User: How does this starting nanobody sit on its target, a DUF4258 domain-containing protein from Actinomycetes?

Target: MRIRVTRSARKYRIGNGHIIAALVSADAPIIDGDARTYVGVDDRGVALEIVVVPDDRRPGGWAVIHAMPTSYRIRSVGGEHREG

Nanobody: QVQLQESGGGLVQAGGSLRLSCAASGTILSDNLNGWYRQAPGKEREFVATINTRGSTYYADSVKGRFTISRDNAKNTVYLQMNSLKPEDTAVYYCAVHSRSPNGPDYWGQGTQVTVSS

The predicted pose of the binder on its target:
């Protein structure tokens, strides 16, 4: 899989090596249109949410547009979720 | 409502074994990334092991070869088999579910104490 990490993916300052490690360990993605969302564990043991889209610069490649620790999501500990 | 209940902790001599269990309700473990984490007093919580939806596993270097994560999908339960325990494994062990959904939260158990005596 050919992967380019974009500037937008650096918002949470996750290094490229950690992103790649998490993608290697990740499940099959959740697909939403062109976007693919992966959840995997990086080489430090940090669970990451990573979003890729088709790379417009490189046919057949993928561009990482988001990489965030899952711990930064809205958390629930056995609790209720707000009705959306 | 998601609930995670750890069990199987206790006091064990160095070199011994324990098996931790995490029973889940309100979520299907096999649809998500499952993990075990631990926290010793005065330290940050550290990663121990994960198992993904396909059953692939990943371990912290400090536990490789000694600990095994597994899942029983029929019981919606994830396990941590801990062998060759060392005093430095003493910690509260937490199971976690990391949602595959982009908007889903992490879920955590209350933890179970493991104490390894020398």

Expert: With each chain numbered sequentially, Leu33 in CDR1 rests on the target's Val39, Gly40 and Val41 strand. The binder's Phe47 and Thr50 also meet target Val41, while Asn52 and Thr53 in CDR2 engage target Asp27. CDR3 reaches from target Ile30 across Ala47 to Thr70 and Arg73.

All structures and changes in binding here are predictions, not measurements. Each round alters the parent sequence, meaning the best nanobody so far.

User: What happens with Leu33 to Gln and Gly104 to Gln?

Expert: Predicted affinity decreases sharply. Leu33 covered the target's strand, and the Gly104 backbone hydrogen-bonded to target Arg73. The variant has no reliable placement. A polar amide may suit those valines poorly, but either substitution could be responsible.

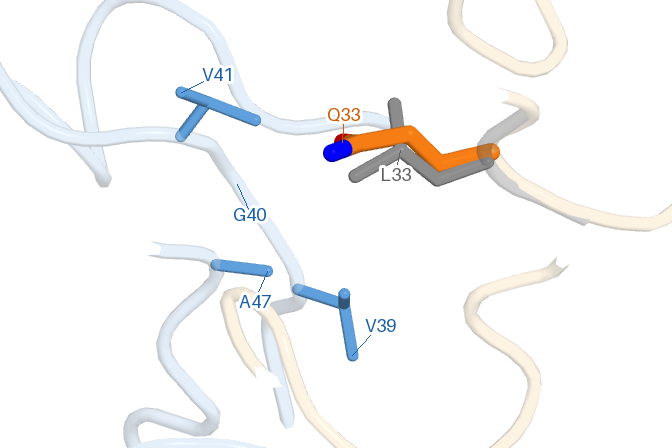
Leu33 to Gln, overlaid on the parent's pose, with the old side chain gray, the new one orange and target Val39, Gly40, Val41 and Ala47 blue. Dashes in these pictures mark polar contacts in a single prediction; the discussion ignores those that don't recur across predictions.

User: And His98 to Phe with Pro102 to Gly?

Expert: This pair outperforms the start in silico and becomes the parent sequence. Phe98 keeps histidine's contact with target Ala47 but loses its hydrogen bond to Thr70. Gly102 gives up proline's contact with target Thr37, only grazing Glu49 and Arg73. Meanwhile, binder Asp106 gains a salt bridge to target Arg73. A nonpolar ring may suit the alanine, and glycine may let CDR3 settle differently, though their contributions cannot be separated.

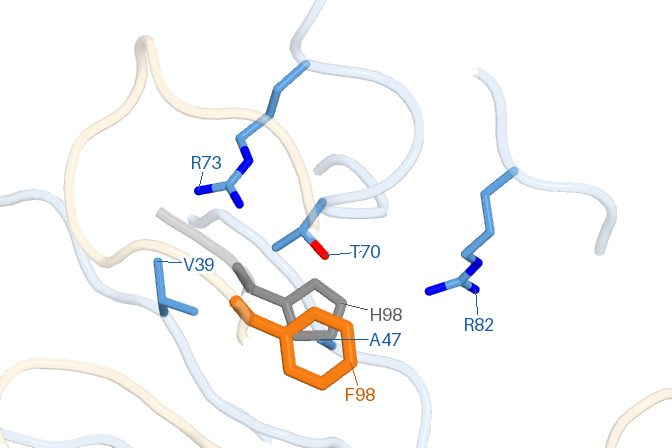
His98 to Phe, near target Ala47, Thr70 and Arg73.

User: What about Thr50 to Asn and Ser101 to Asn?

Expert: The modelled interaction gets much weaker, with no dependable complex. Thr50 lay against target Val41, and Ser101 bonded through its backbone to target Arg73. Asparagine lacks threonine's methyl group, which may matter beside a valine.

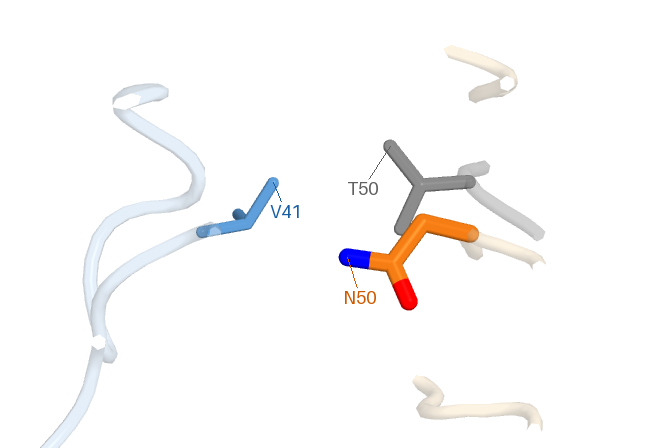
Thr50 to Asn, beside target Val41.

User: How do Leu33 to Tyr and Gly102 to Lys fare?

Expert: They are predicted to weaken binding. Tyr33 hydrogen-bonds to the backbone of target Asp27 and Val39 and lies on Val39 and Gly40, but loses leucine's contact with Val41. Lys102, like glycine, only brushes target Glu49 and Arg73. The new bonds may not repay the lost hydrophobic contact.

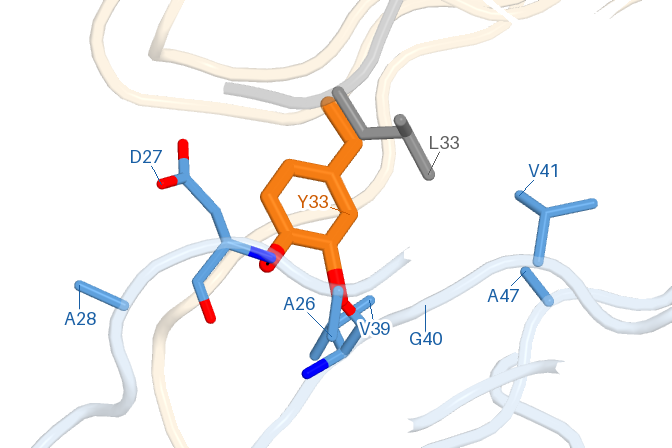
Leu33 to Tyr, with target Asp27, Val39, Gly40 and Val41.

User: What comes of Arg100 to Tyr and Gly102 to Ile?

Expert: The predicted effect is strongly negative. Arg100 bonded to the backbone of target Ala28 and leaned on Ile30, while binder Gly102 made little contact. No credible arrangement emerges. Branched isoleucine might restrict the loop, or the arginine might be missed.

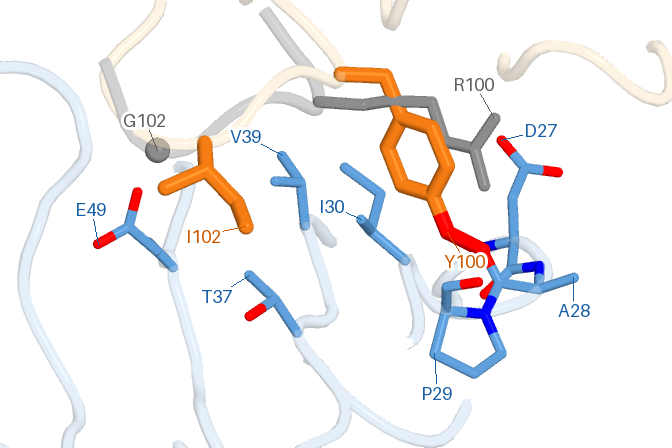
Arg100 to Tyr and Gly102 to Ile, near target Ala28, Ile30 and Glu49.

User: And Leu33 to Ala with Thr53 to Asn?

Expert: That variant underperforms badly in silico, and its position is uncertain. Alanine removes most of the side chain that covered target Gly40 and Val41. Thr53 held target Asp27 through both backbone and side-chain hydrogen bonds, a geometry asparagine may not reproduce.

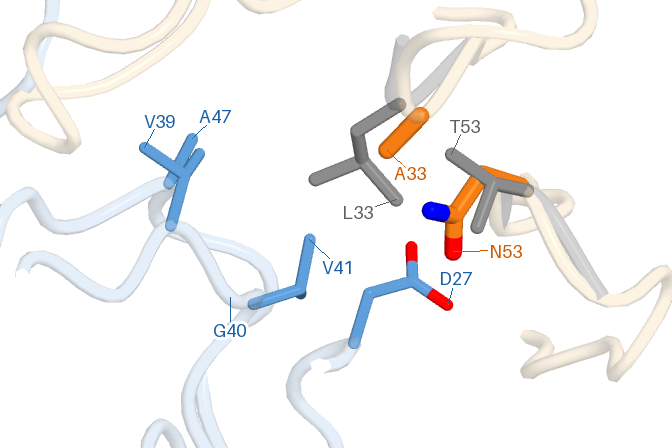
Leu33 to Ala and Thr53 to Asn, overlaid on the parent's pose near target Asp27, Gly40 and Val41.

User: What do Leu33 to Ile and Asn52 to Ala do?

Expert: Predicted affinity falls steeply. Leu33 touched target Gly40 and Val41, and Asn52 touched target Asp27; their replacements cannot be placed reliably. Isoleucine is hydrophobic but branches closer to the backbone, so shape may matter, although trimming Asn52 could equally explain the loss.

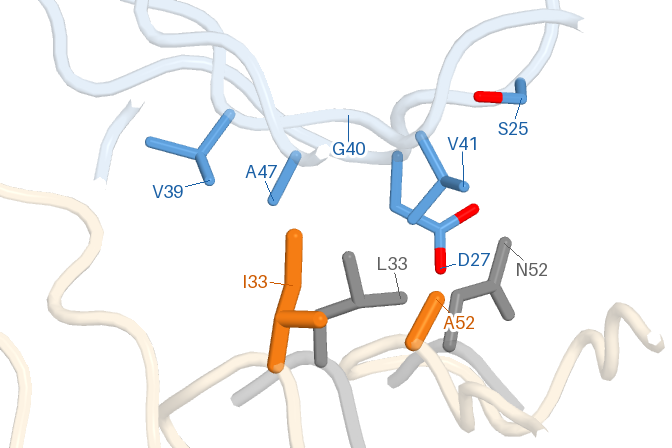
Leu33 to Ile and Asn52 to Ala, with target Asp27, Gly40 and Val41.

User: How about Phe98 to Val and Pro105 to Arg?

Expert: Binding is predicted to weaken greatly, leaving no trustworthy pose. Valine may be too short to reach target Ala47 as Phe98 did. Pro105 only skimmed target Arg73 and Ile74, but replacing it frees the backbone and adds positive charge near a target arginine.

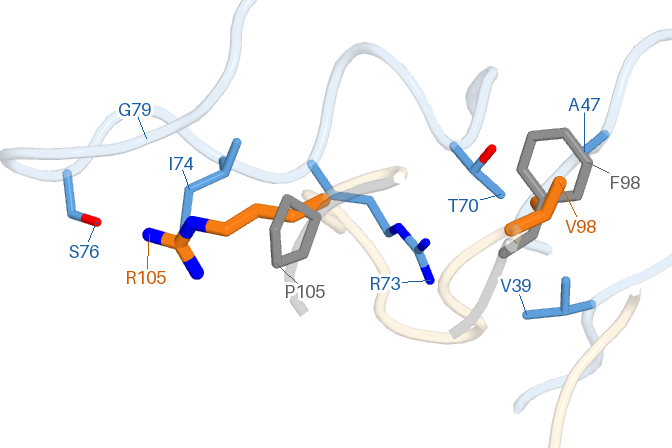
Phe98 to Val and Pro105 to Arg, overlaid on the parent's pose near target Ala47, Arg73 and Ile74.

User: What follows from Arg54 to Gly and Ser101 to His?

Expert: Predicted affinity increases, and both substitutions enter the parent sequence. Arg54 had a salt bridge to target Asp27 and a hydrogen bond to the Ala26 backbone; Gly54 instead bonds to that aspartate through its own backbone. His101 rests on target Ile30, whereas serine made a backbone bond to Arg73. Elsewhere, binder Tyr37 gains contact with target Gly45, and binder Tyr58 bonds to the backbone of target Val24. Losing a salt bridge may be worthwhile when the wider interface fits better.

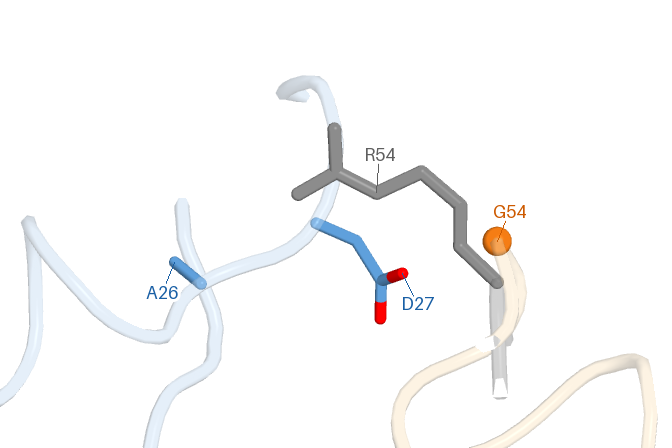
Arg54 to Gly, beside target Ala26 and Asp27.

User: And Asn52 to Arg with Phe98 to Tyr?

Expert: The modelled interaction becomes far weaker. Asn52 sat against target Asp27, and Phe98 against target Ala47. Arginine could in principle pair with the aspartate, but no convincing complex supports that. Its bulk, or tyrosine's hydroxyl on a nonpolar surface, may interfere.

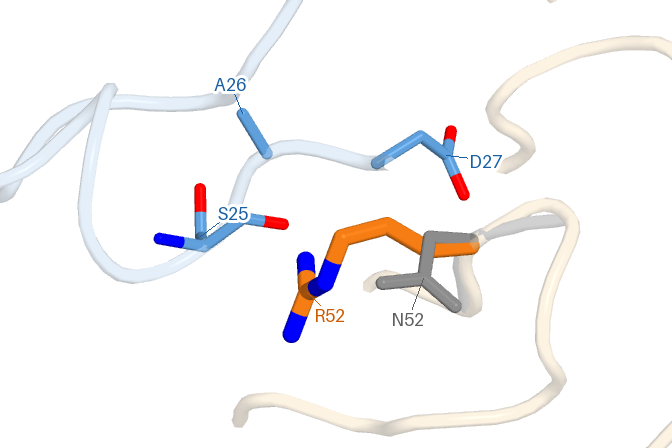
Asn52 to Arg, overlaid on the parent's pose near target Ser25, Ala26 and Asp27.

User: What about Leu33 to Trp and Asn103 to Ser?

Expert: The predicted effect is large and negative, with the new contacts unresolved. Leu33 fitted against target Gly40 and Val41, while Asn103 hardly met target Arg73 and Ile74. Crowding by tryptophan's rigid rings is plausible, though serine could also alter the loop.

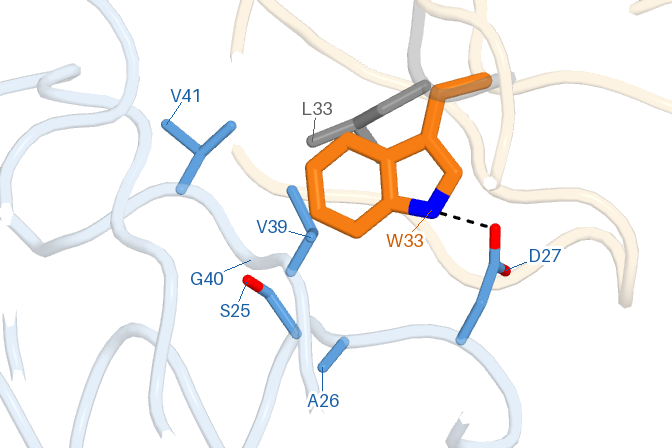
Leu33 to Trp, with target Ser25, Asp27, Gly40 and Val41.

User: How does the round with Gly54 to Tyr and Asp106 to Gln go?

Expert: It underperforms by a wide margin in silico and yields no reliable structure. Gly54 offered its backbone to target Asp27, perhaps in a conformation tyrosine disfavors. Asp106 hydrogen-bonded to target Thr70 and the Ser71 backbone, where longer, neutral glutamine may fit poorly.

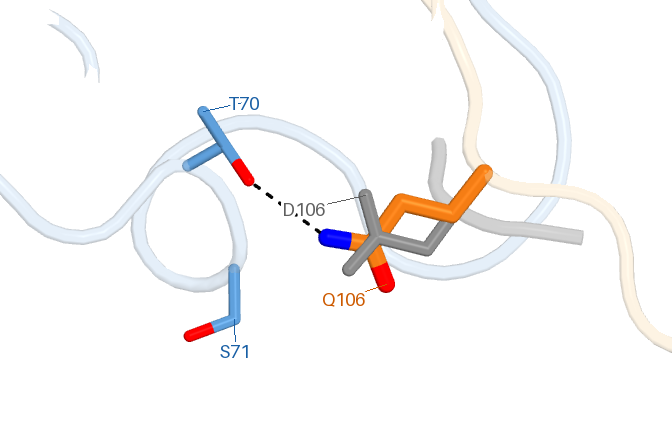
Asp106 to Gln, beside target Thr70 and Ser71.

User: And Thr53 to Ser with Asp106 to Ser?

Expert: Predicted affinity decreases greatly, and the pose is uncertain. Serine keeps the hydroxyl of Thr53 but drops a methyl that may help it nestle against target Asp27. At binder position 106, it lacks the reach and charge that aspartate brought to target Thr70 and Ser71.

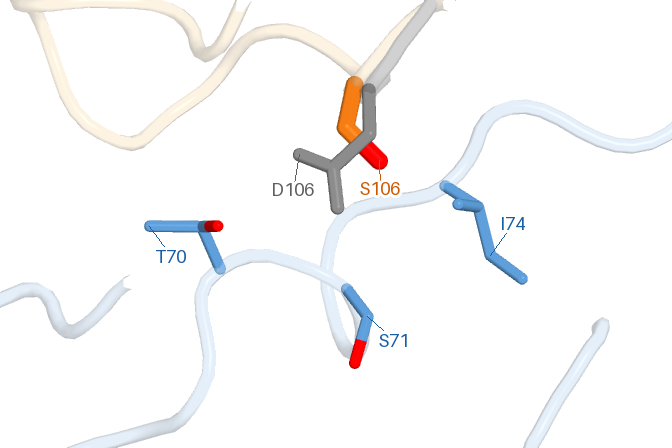
Asp106 to Ser, near target Thr70, Ser71 and Ile74.

User: What happens with Arg100 to Phe and His101 to Trp?

Expert: They are predicted to weaken binding severely. Both original residues touched target Ile30, and Arg100 also met target Asp27 and bonded to the Ala28 backbone. Phenylalanine's side chain cannot make that bond, and the larger rings may crowd each other, but there is no dependable pose to check.

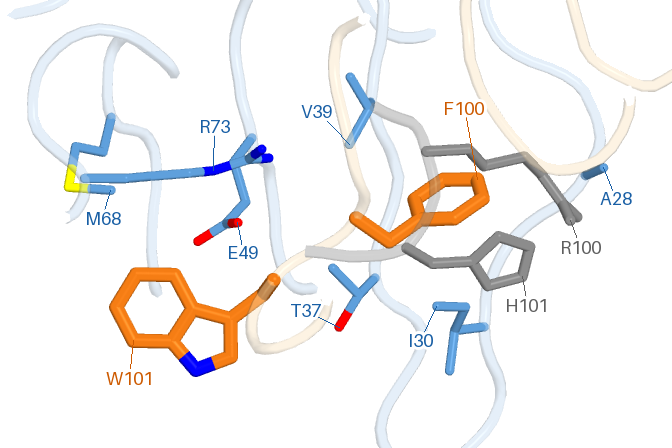
Arg100 to Phe and His101 to Trp, around target Ala28, Ile30 and Arg73.

User: What about Tyr58 to Phe and Arg100 to Tyr?

Expert: The modelled interaction gets weaker. Phe58 stays against target Ser25 but, lacking a hydroxyl, loses the bond to the Val24 backbone. Tyr100 preserves arginine's links to target Ala28 and Ile30, bonds to the Asp27 backbone and reaches Val39. However, binder Thr53 loses its backbone bond and packing with target Asp27. The losses in CDR2 may outweigh the additions in CDR3.

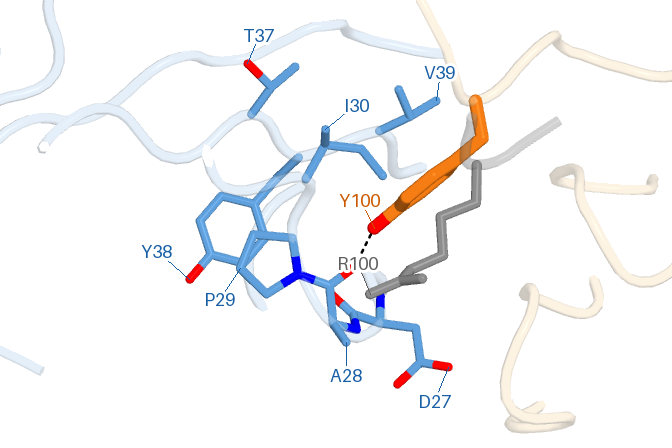
Arg100 to Tyr, with target Asp27, Ala28, Ile30 and Val39.

User: How do Phe98 to Leu and Gly102 to Asn compare?

Expert: They fall far below the parent sequence in silico, without a clear docking position. Phe98 covered target Ala47, and in this parent the Gly102 backbone bonds to target Arg73. Leucine may not stand in for a flat ring, or the loop may need glycine's flexibility.

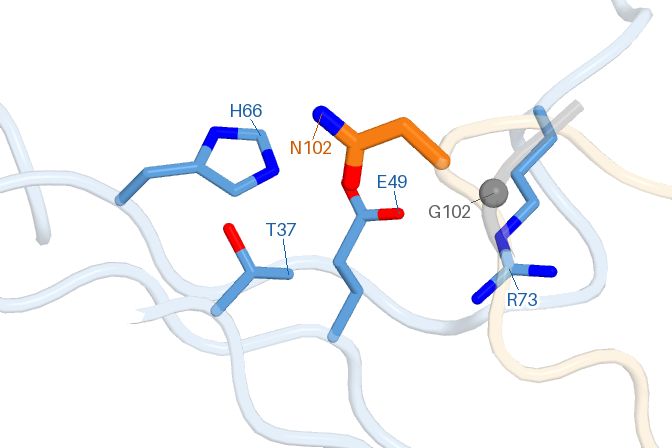
Gly102 to Asn, overlaid on the parent's pose near target Thr37, Glu49 and Arg73.

User: And Thr50 to Ser with Asp106 to Tyr?

Expert: The predicted effect is heavily negative. Serine removes a methyl beside target Val41, while tyrosine puts a large ring where aspartate bonded to target Thr70 and Ser71. Either could be costly, and the variant's own contacts remain unknown.

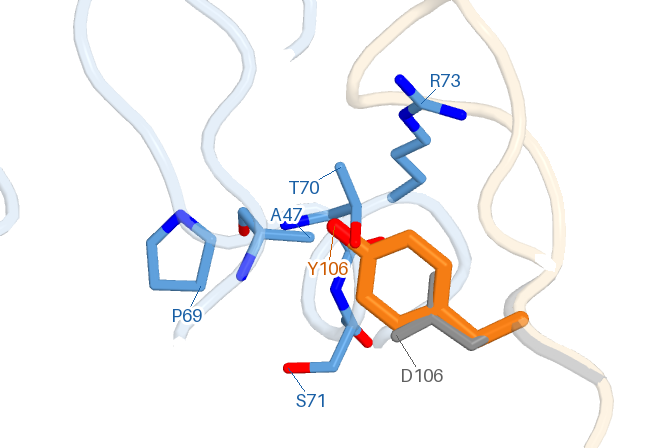
Asp106 to Tyr, overlaid on the parent's pose near target Thr70, Ser71 and Arg73.

User: What do Leu33 to Glu and Tyr58 to Phe give?

Expert: Predicted affinity drops sharply, with no credible placement. Glutamate brings charge to leucine's spot on target Gly40 and Val41, and phenylalanine removes the hydroxyl that bonded to target Val24. An earlier variant with Phe58 still docked, which casts suspicion on glutamate without isolating it.

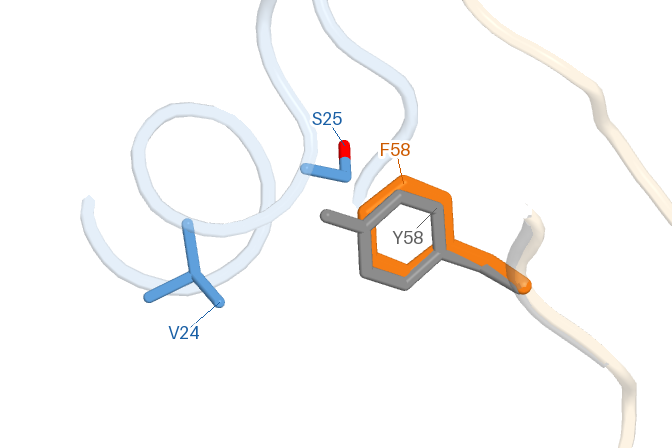
Tyr58 to Phe, overlaid on the parent's pose beside target Val24 and Ser25.

User: What about Leu33 to Met and Gly104 to Asn?

Expert: This pair is predicted to strengthen binding greatly and is carried forward. Met33 keeps leucine's contacts with target Gly40 and Val41 and adds Ser25, perhaps because its unbranched, flexible chain extends without crowding. Gly104 only grazed target Arg73 and Ile74, whereas Asn104 makes a backbone hydrogen bond to that arginine.

Binder Phe98 now also touches target Val41, and Arg100 gains packing on target Ala28 and a bond to the Pro29 backbone. Binder Thr53 loses its backbone bond and packing with target Asp27, so those contacts appear expendable here. Neither substitution can take sole credit.

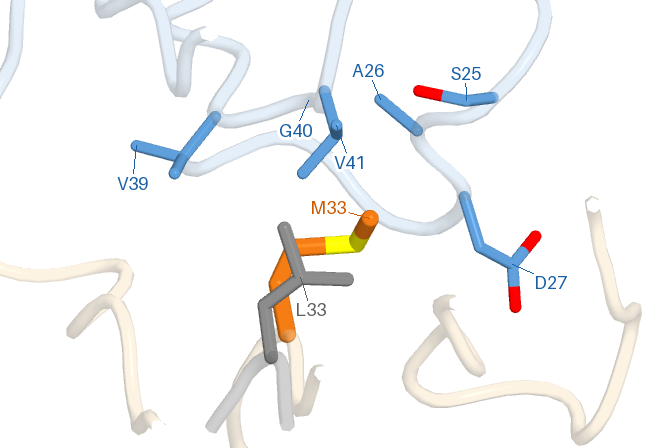
Leu33 to Met, with target Ser25, Gly40 and Val41.

User: Which design comes out best overall?

Expert: That last one, which far outperforms the start in silico. It carries Leu33 to Met, Arg54 to Gly, His98 to Phe, Ser101 to His, Pro102 to Gly and Gly104 to Asn, and its interface is predicted with confidence.

Final sequence: QVQLQESGGGLVQAGGSLRLSCAASGTILSDNMNGWYRQAPGKEREFVATINTGGSTYYADSVKGRFTISRDNAKNTVYLQMNSLKPEDTAVYYCAVFSRHGNNPDYWGQGTQVTVSS

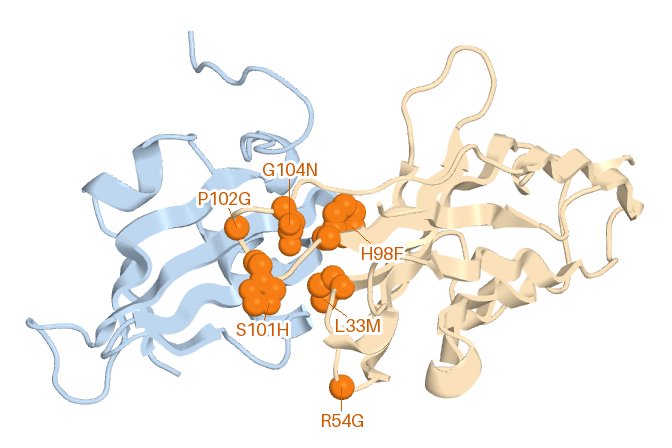
The whole final complex, with the target pale blue, the binder pale orange and side chains that differ from the start as orange spheres.

User: So what does this target want from a binder?

Expert: The predictions favor well-fitted nonpolar cover over target Gly40, Val41, Gly45 and Ala47. The binder supplies it with flexible Met33, the rings of Tyr37, Phe47 and Phe98, and compact Thr50.

Around that patch, they favor hydrogen bonds, often involving backbone. Target Val24 to Asp27 takes the binder's Tyr58 hydroxyl, small polar Asn52 and Thr53, and Gly54. Target Ala28 to Ile30 takes the long donor side chain of binder Arg100, with His101 alongside. Target Arg73 meets the backbone of binder Ser99, His101 and Asn104, in a loop that Gly102 may help to bend. Short, acidic Asp106 ties that loop to target Thr70, Ser71 and Arg73.

Because substitutions came in pairs, the cautions for individual binder positions are inferences. The predictions disfavor polar, charged, tiny, beta-branched or aromatic residues at 33, aliphatic residues or tyrosine at 98, aromatics at 100, larger residues at 102, and replacing Thr50, Asn52, Thr53, Tyr58 or Asp106. Overall, they favor side chains that match the shape of the nonpolar patch while leaving the surrounding loops free to hydrogen-bond.